# Side-chain substitutions in a nanobody against an HPt domain-containing protein

A tryptophan, the only one in the target sequence, lay within a largely helical site of mixed nonpolar, polar and charged residues. The target was an HPt domain-containing protein from Candidatus Moranbacteria bacterium CG23_combo_of_CG06-09_8_20_14_all_35_22, and the binder was a nanobody with three variable loops, CDR1 to CDR3. All structures and binding outcomes were computed rather than measured.

Target sequence: MNKKEKLSEIIRNSTLNDFDKNMWFVFIQSVNDEQIIPLLELLREDTTENLEIITHNLKQKIKLAGNNHLKNAQEIVDEELKIIEEKLSKE

Starting nanobody: EVQLVESGGGLVQAGESLRLSCAASGSTDDILRMGWYRQPPGKQREGVAAIYYTGRTKYAESVKGRFAISKANAKNTVYLQMNSLRPEDTAVYYCKVHELFDSYWGQGTQVTVSS

Predicted structure:
């Protein structure tokens, strides 16, 4: 199982709400396996608690990126989230 | 891209205290978690204590009540206060820093507790 599939399974099986899970699935598409290895190391130690902390950190970074006028990156994330939300609502 | 410098190790007698320091330099804006691990002679490396960017702390059961992790106001230096040291605490102590997409290890500092 590759690193993205392993992280995706952890997120899918987690207690995160659907919006946060969808944010993660979009975000995973933008990263490579080398970037995921440190996350998997941390999640191995205490999966539920560390995932909540990491998710909180990621959300704050997305908010700061918007405040620093990184509109292209935020627009891409917002568009992908919208597409995923539309897909989920039809199911 | 983050460099870690540990200090404060040494030789002490059982019951005494030591304070370890880990200073992080470089691109430190994205640090999620700083922590201490140790490797006793002939054993696997194990977690000791960690502090998250939120201020939350965690400890291994074997050190609860004796060790305290803290962070300097600048957020670039973490300390491990080790009280009531026992010979079983003898190990190389490593600082580890986790960022979202990277992790870094220090070189290690030896702590030896004689009876």
């Amino acid at each position: 199982m590759n690193k993205k599939e392993k992280l995706s399974e952890i997120i899918r099986n987690s207690t995160l709400n659907d919006f946060d899970k969808n944010m993660w699935f979009v975000f995973i598409q933008s990263v490579n396996d080398e970037q995921i290895i440190p996350l998997l190391e941390l999640l191995r130690e205490d999966t539920t608690e560390n995932l909540e902390i990491i998710t909180h950190n990621l959300k704050q970074k997305i908010k700061l990126a918007g405040n620093n006028h990184l509109k292209n990156a935020q627009e891409i994330v917002d568009e992908e989230l919208k597409i995923i939300e539309e897909k989920l609502s039809k199911e | 891209e983050v460099q870690l410098v540990e200090s404060g190790g040494g030789l002490v007698q059982a019951g005494e205290s030591l304070r370890l320091s880990c200073a992080a330099s470089g691109s430190t804006d994205d640090i999620l978690r700083m922590g201490w691990y140790r490797q006793p002679p002939g054993k696997q490396r194990e977690g000791v204590a960690a502090i998250y960017y939120t201020g939350r702390t965690k400890y291994a059961e074997s050190v609860k009540g004796r060790f305290a992790i803290s962070k300097a106001n600048a957020k670039n230096t973490v300390y491990l206060q080790m009280n009531s040291l026992r010979p079983e605490d003898t190990a190389v102590y490593y600082c580890k820093v986790h960022e979202l997409f990277d992790s870094y290890w220090g070189q290690g500092t030896q702590v030896t507790v004689s009876s």

Residues were numbered sequentially along each chain, not by an antibody scheme. Each round modified the parent, meaning the best nanobody so far.

## 1. Arg33 to Ala

The starting design could not be placed reliably on the target, so Arg33 in CDR1 had no assignable contacts. With Ala there, the predicted verdict was an impaired binder. Its placement remained uncertain, leaving the loss unexplained.

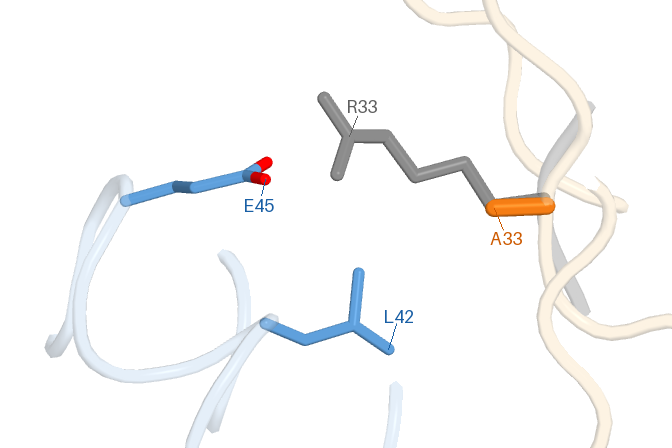
Arg33 to Ala, with the old side chain gray, the new one orange, and target Leu42 and Glu45 blue. Here and below, any dashes link polar atoms that lie close in one sampled model; only those that persist from model to model count as bonds in the text.

## 2. His98 to Tyr

His98 in CDR3 likewise had no defined partners. Substituting Tyr was predicted to benefit binding, and this variant became the parent. Tyr98 lay against target Pro38, Glu41 and Leu42 and hydrogen-bonded to Glu41. Its larger ring may have helped settle this early design.

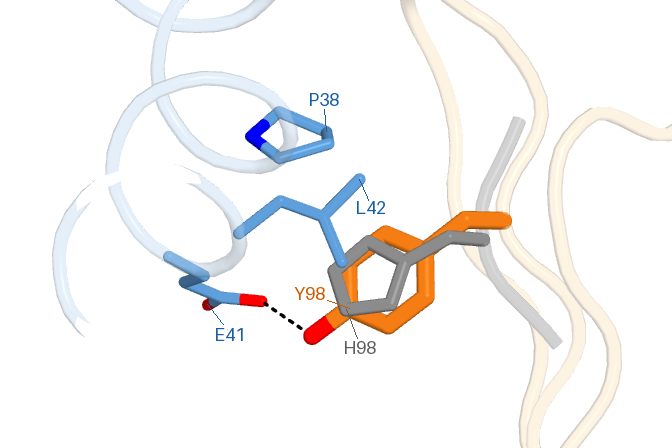
His98 to Tyr, with target Pro38, Glu41 and Leu42.

## 3. Leu100 to Trp

Leu100 in CDR3 touched target Leu39, Leu58 and Lys61. For Trp, the predicted outcome was essentially unchanged affinity, and the parent stood. The indole kept those partners, added target Trp24, Phe27, Ile54 and Asn57, and hydrogen-bonded to Asn57. Broader contact alone was apparently insufficient.

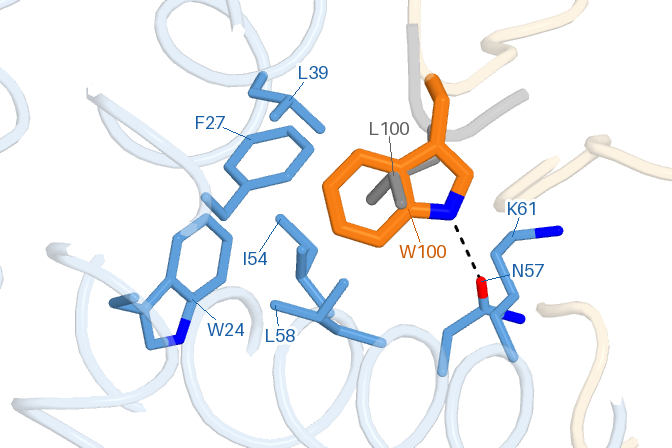
Leu100 to Trp, with target Trp24, Phe27, Leu39, Ile54, Asn57, Leu58 and Lys61.

## 4. Thr54 to His

Thr54 in CDR2 had no persistent target contact. The His variant was modelled as a roughly equivalent binder and was set aside. His54 reached target Ile53 while binder Leu100 lost target Leu39, possibly an even exchange.

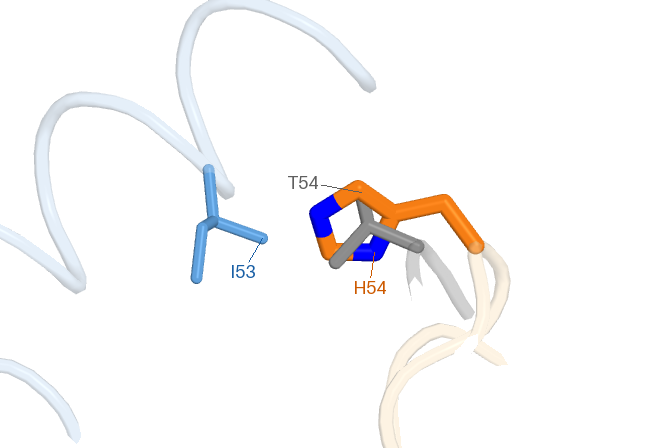
Thr54 to His, with target Ile53.

## 5. Tyr52 to Trp, Thr54 to His and Leu100 to Trp

The previous two substitutions were combined with Trp in place of CDR2 Tyr52, which had touched target Asn50 and Ile53 and hydrogen-bonded to Asn50. Together they were predicted to be highly beneficial for binding, and all three were carried forward.

Trp52 lost that hydrogen bond but covered target Leu42 and Ile54 as well as Asn50 and Ile53. His54 and Trp100 repeated their earlier contacts. Binder Tyr53 gained a hydrogen bond to the backbone of target Ile53, while binder Tyr37 lost one to target Glu45. Both indoles met target Ile54, suggesting a continuous nonpolar patch. Trp52 was never tried alone, however, so the gain belonged to the combination.

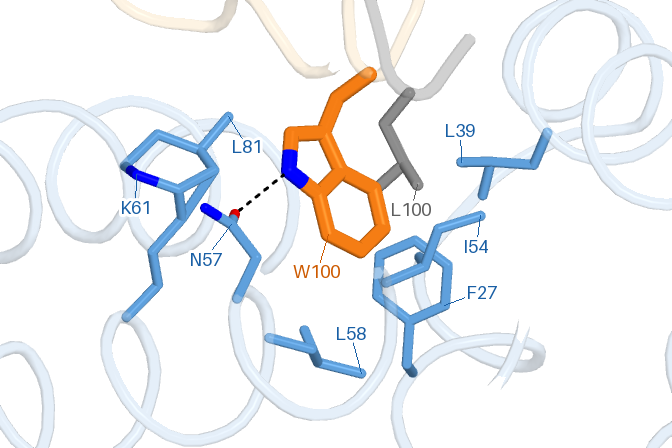
Leu100 to Trp, with the old binder laid onto the new pose beside target Phe27, Leu39, Ile54, Asn57, Leu58, Lys61 and Leu81.

## 6. Ile31 to Leu

Ile31 in CDR1 made no lasting contact with the target. Leu brought a large predicted loss of affinity and was discarded. The variant had no reliable placement. Contacts did not explain this, although the β-branched Ile may have supported the loop's shape.

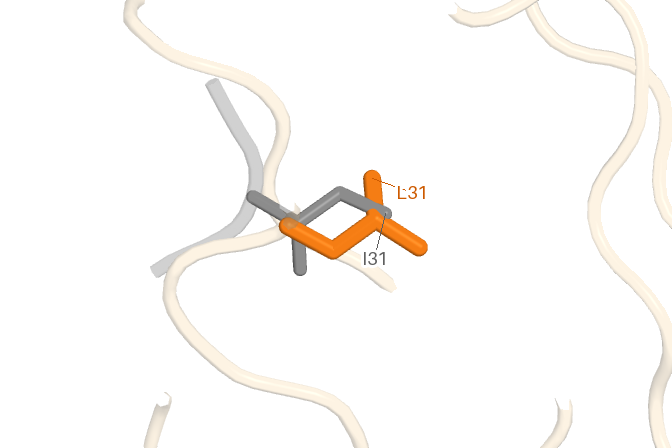
Ile31 to Leu, with the variant laid onto the parent's pose.

## 7. Tyr53 to Ile

Binder Tyr53 in CDR2 rested on target Ile53 and Asn57, hydrogen-bonding to their backbones and to His56. The computed verdict on Ile was impaired binding, so Tyr stayed. The replacement only grazed target Asn57, probably because it lacked the reach and hydroxyl of Tyr.

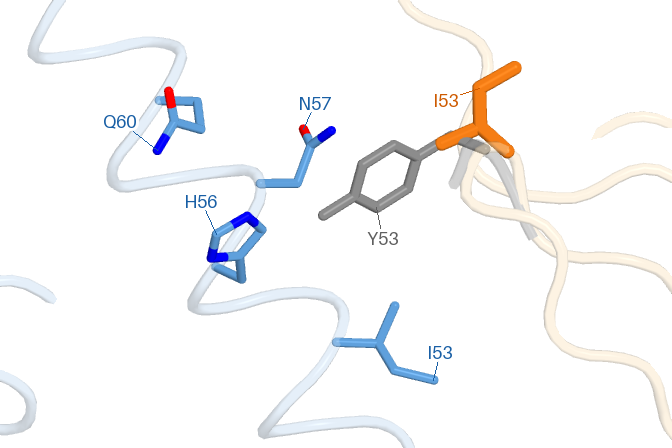
Tyr53 to Ile, with target Ile53, His56, Asn57 and Gln60.

## 8. Asp29 to Lys

Asp29 in CDR1 had no regular partner on the target. Applied to this parent, Lys was predicted to benefit binding, and it was kept. Lys29 made no stable contact either. The charge reversal may have suited the net acidic target at longer range.

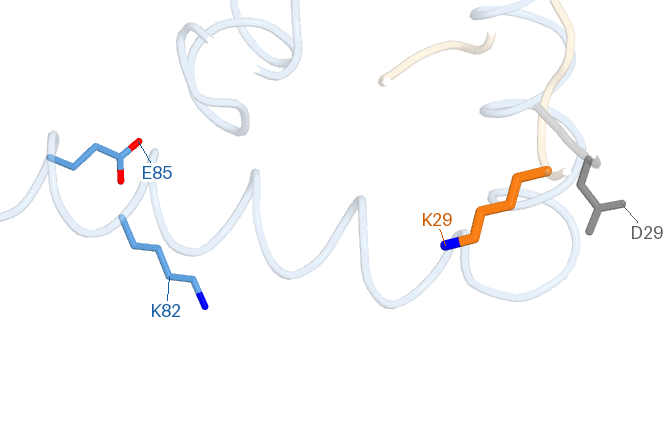
Asp29 to Lys, with target Lys82 and Glu85.

## 9. Lys96 to Arg

Lys96 in CDR3 formed a salt bridge with target Glu41. Arg left predicted affinity about the same and was not adopted. The bridge persisted, although binder Leu32 lost target Leu42, so either positive side chain seemed adequate.

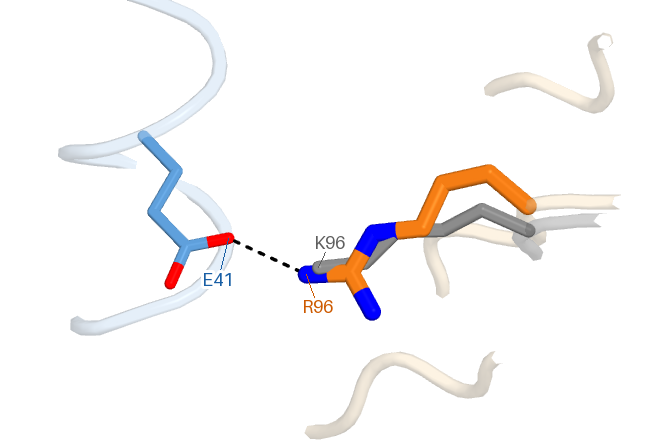
Lys96 to Arg, with target Glu41.

## 10. Asp102 to Trp

Asp102 in CDR3 only brushed target Pro38. The Trp variant was modelled as a severely impaired binder and was dropped. Trp102 also merely brushed Pro38, and binder Leu32 lost target Leu42. That same loss had been tolerated in round 9, so the contacts explained little.

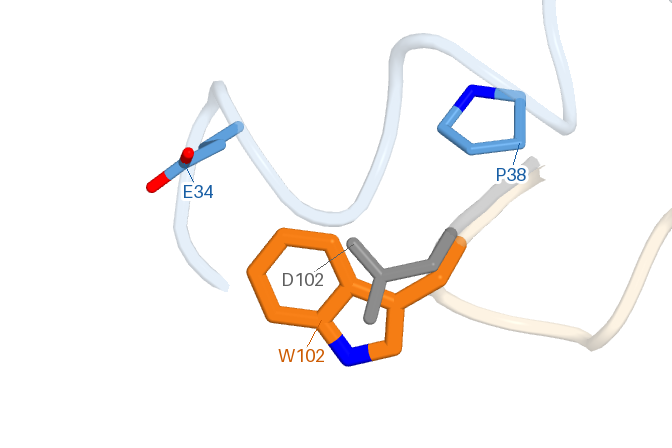
Asp102 to Trp, with target Glu34 and Pro38.

## 11. Ser103 to Ala

Ser103 in CDR3 lightly touched target Pro38 and Glu41. Ala was predicted to be neutral for binding, and the parent remained. Only the faint Pro38 contact survived, suggesting that the hydroxyl contributed little here.

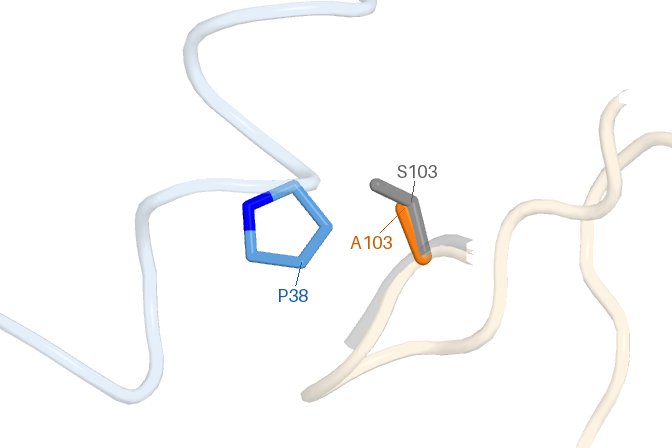
Ser103 to Ala, with the old binder laid onto the new pose beside target Pro38.

## 12. Glu99 to Gly

Glu99 in CDR3 made marginal contact with target Pro38. The predicted outcome for Gly was no appreciable change in affinity, and Glu was retained. Gly99 skimmed the same residue, implying a dispensable side chain.

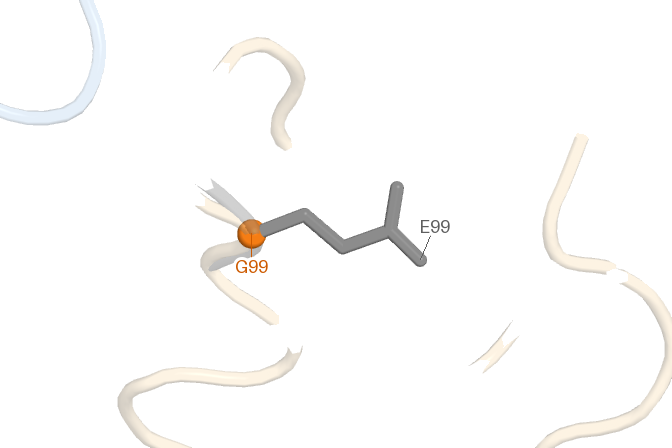
Glu99 to Gly, with no target residue near enough to draw.

## 13. Tyr98 to His, Asp102 to Trp and Ser103 to Ala

Tyr98 engaged target Pro38, Glu41 and Leu42, whereas Asp102 grazed Pro38 and Ser103 grazed Pro38 and Glu41. The predicted verdict on the triple substitution was a greatly impaired binder, and the parent stood. His98 kept Glu41 and Leu42 but lost Pro38 and the hydrogen bond to Glu41, while Trp102 and Ala103 stayed peripheral. Since Trp102 alone had been costly, the loss could not be assigned to His98.

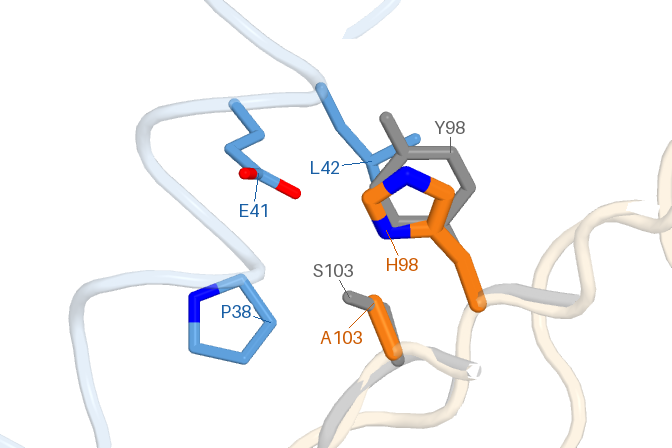
Tyr98 to His and Ser103 to Ala, with the old binder laid onto the new pose beside target Pro38, Glu41 and Leu42.

## 14. Phe101 to Val

Phe101 in CDR3 sat against target Phe27, Val31 and Gln35. Val was predicted to be strongly detrimental to binding and was rejected. No dependable complex emerged, plausibly because Val was too short to cover the surface occupied by the aromatic ring.

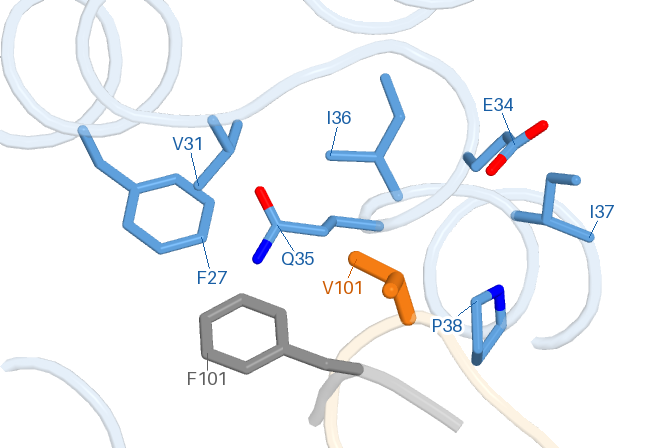
Phe101 to Val, laid onto the parent's pose among target residues including Phe27, Val31 and Gln35.

## 15. Tyr98 to His, Glu99 to Gly and Asp102 to Trp

Tyr98 contacted target Pro38, Glu41 and Leu42, while Glu99 and Asp102 scarcely reached Pro38. Replacing all three left predicted affinity roughly unchanged, and the parent was kept.

His98 now touched Pro38 and Leu42 and hydrogen-bonded to Glu41, to which binder Ser103 also gained a hydrogen bond. Gly99 and Trp102 remained marginal. Glycine's flexibility may have let the loop accommodate Trp102, though this was not isolated. Tyr98 was thus replaceable in this setting, and the cost of Trp102 depended on its neighbours.

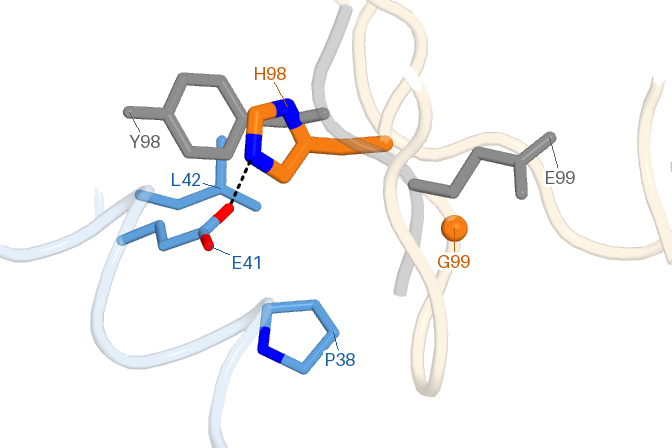
Tyr98 to His and Glu99 to Gly, with target Pro38, Glu41 and Leu42.

## 16. Tyr53 to Val, Trp100 to Asp and Asp102 to Glu

Tyr53 bonded to the target backbone at Ile53 and Asn57, Trp100 occupied the patch around target Trp24, Phe27 and Leu58, and Asp102 brushed Pro38. The variant was modelled as a far poorer binder and was discarded. It could not be placed with confidence. Putting a carboxylate in a nonpolar patch and removing the Tyr53 bonds were plausible causes, but were not separated.

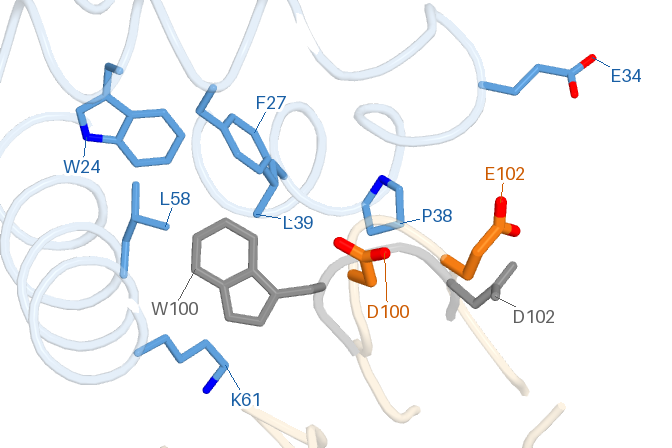
Trp100 to Asp and Asp102 to Glu, laid onto the parent's pose near target Trp24, Phe27, Glu34, Pro38, Leu39, Leu58 and Lys61.

## 17. Arg33 to Ser, Tyr98 to Gly and Ser103 to Glu

Arg33 leaned on target Leu42, Tyr98 covered Pro38, Glu41 and Leu42, and Ser103 grazed Pro38 and Glu41. Together the substitutions were predicted to be very detrimental to binding, and none was kept. The binding geometry became uncertain. Lost packing around Leu42 and repulsion between binder Glu103 and target Glu41 could both have contributed.

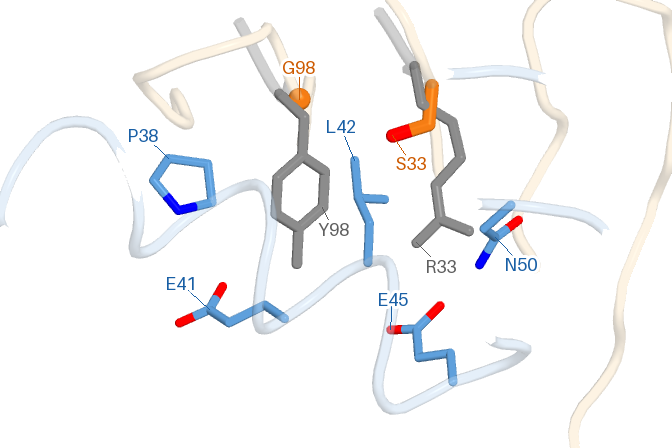
Tyr98 to Gly and Arg33 to Ser, with target Pro38, Glu41, Leu42, Glu45 and Asn50.

## The preferred interface

The best design arose in round 8 and carried Asp29 to Lys, Tyr52 to Trp, Thr54 to His, His98 to Tyr and Leu100 to Trp. It had a confidently modelled interface and was predicted to bind far better than the starting nanobody.

Final nanobody: EVQLVESGGGLVQAGESLRLSCAASGSTKDILRMGWYRQPPGKQREGVAAIWYHGRTKYAESVKGRFAISKANAKNTVYLQMNSLRPEDTAVYYCKVYEWFDSYWGQGTQVTVSS

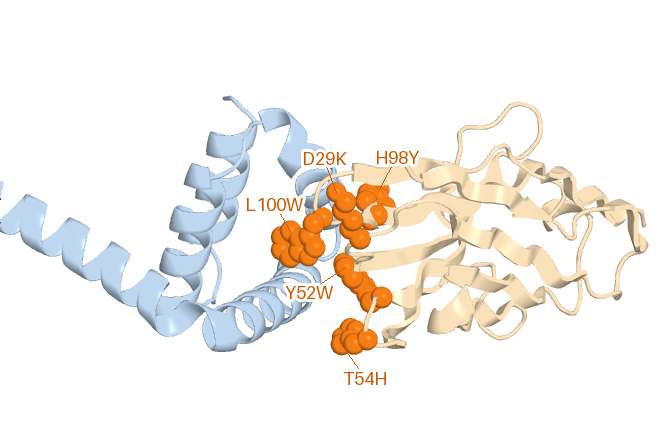
The final complex, with the target pale blue, the binder pale orange and the substituted side chains as orange spheres.

The predictions favored large aromatic side chains against the target's helices: Trp52 over Leu42 and Ile54, Trp100 beside Trp24 and Phe27, and Phe101 on Phe27 and Val31. The benefit of the tryptophans appeared jointly with His54, which touched target Ile53. Rings capable of hydrogen bonding suited binder position 53, where Tyr reached the target backbone, and position 98, where Tyr, or in one setting His, bonded to target Glu41.

Complementary charges surrounded this core, pairing binder Asp30 with target Lys61, Arg56 with Glu49, Lys58 with Glu45 and Asp46, and Lys96 with Glu41. Lys was also preferred to Asp at binder position 29. The predictions favored keeping the binder's Ile31 and Arg33, and avoiding smaller aliphatic residues at 53 and 101, Trp at 102 without compensating changes and, on the evidence of combined substitutions only, Asp at 100 or Gly at 98.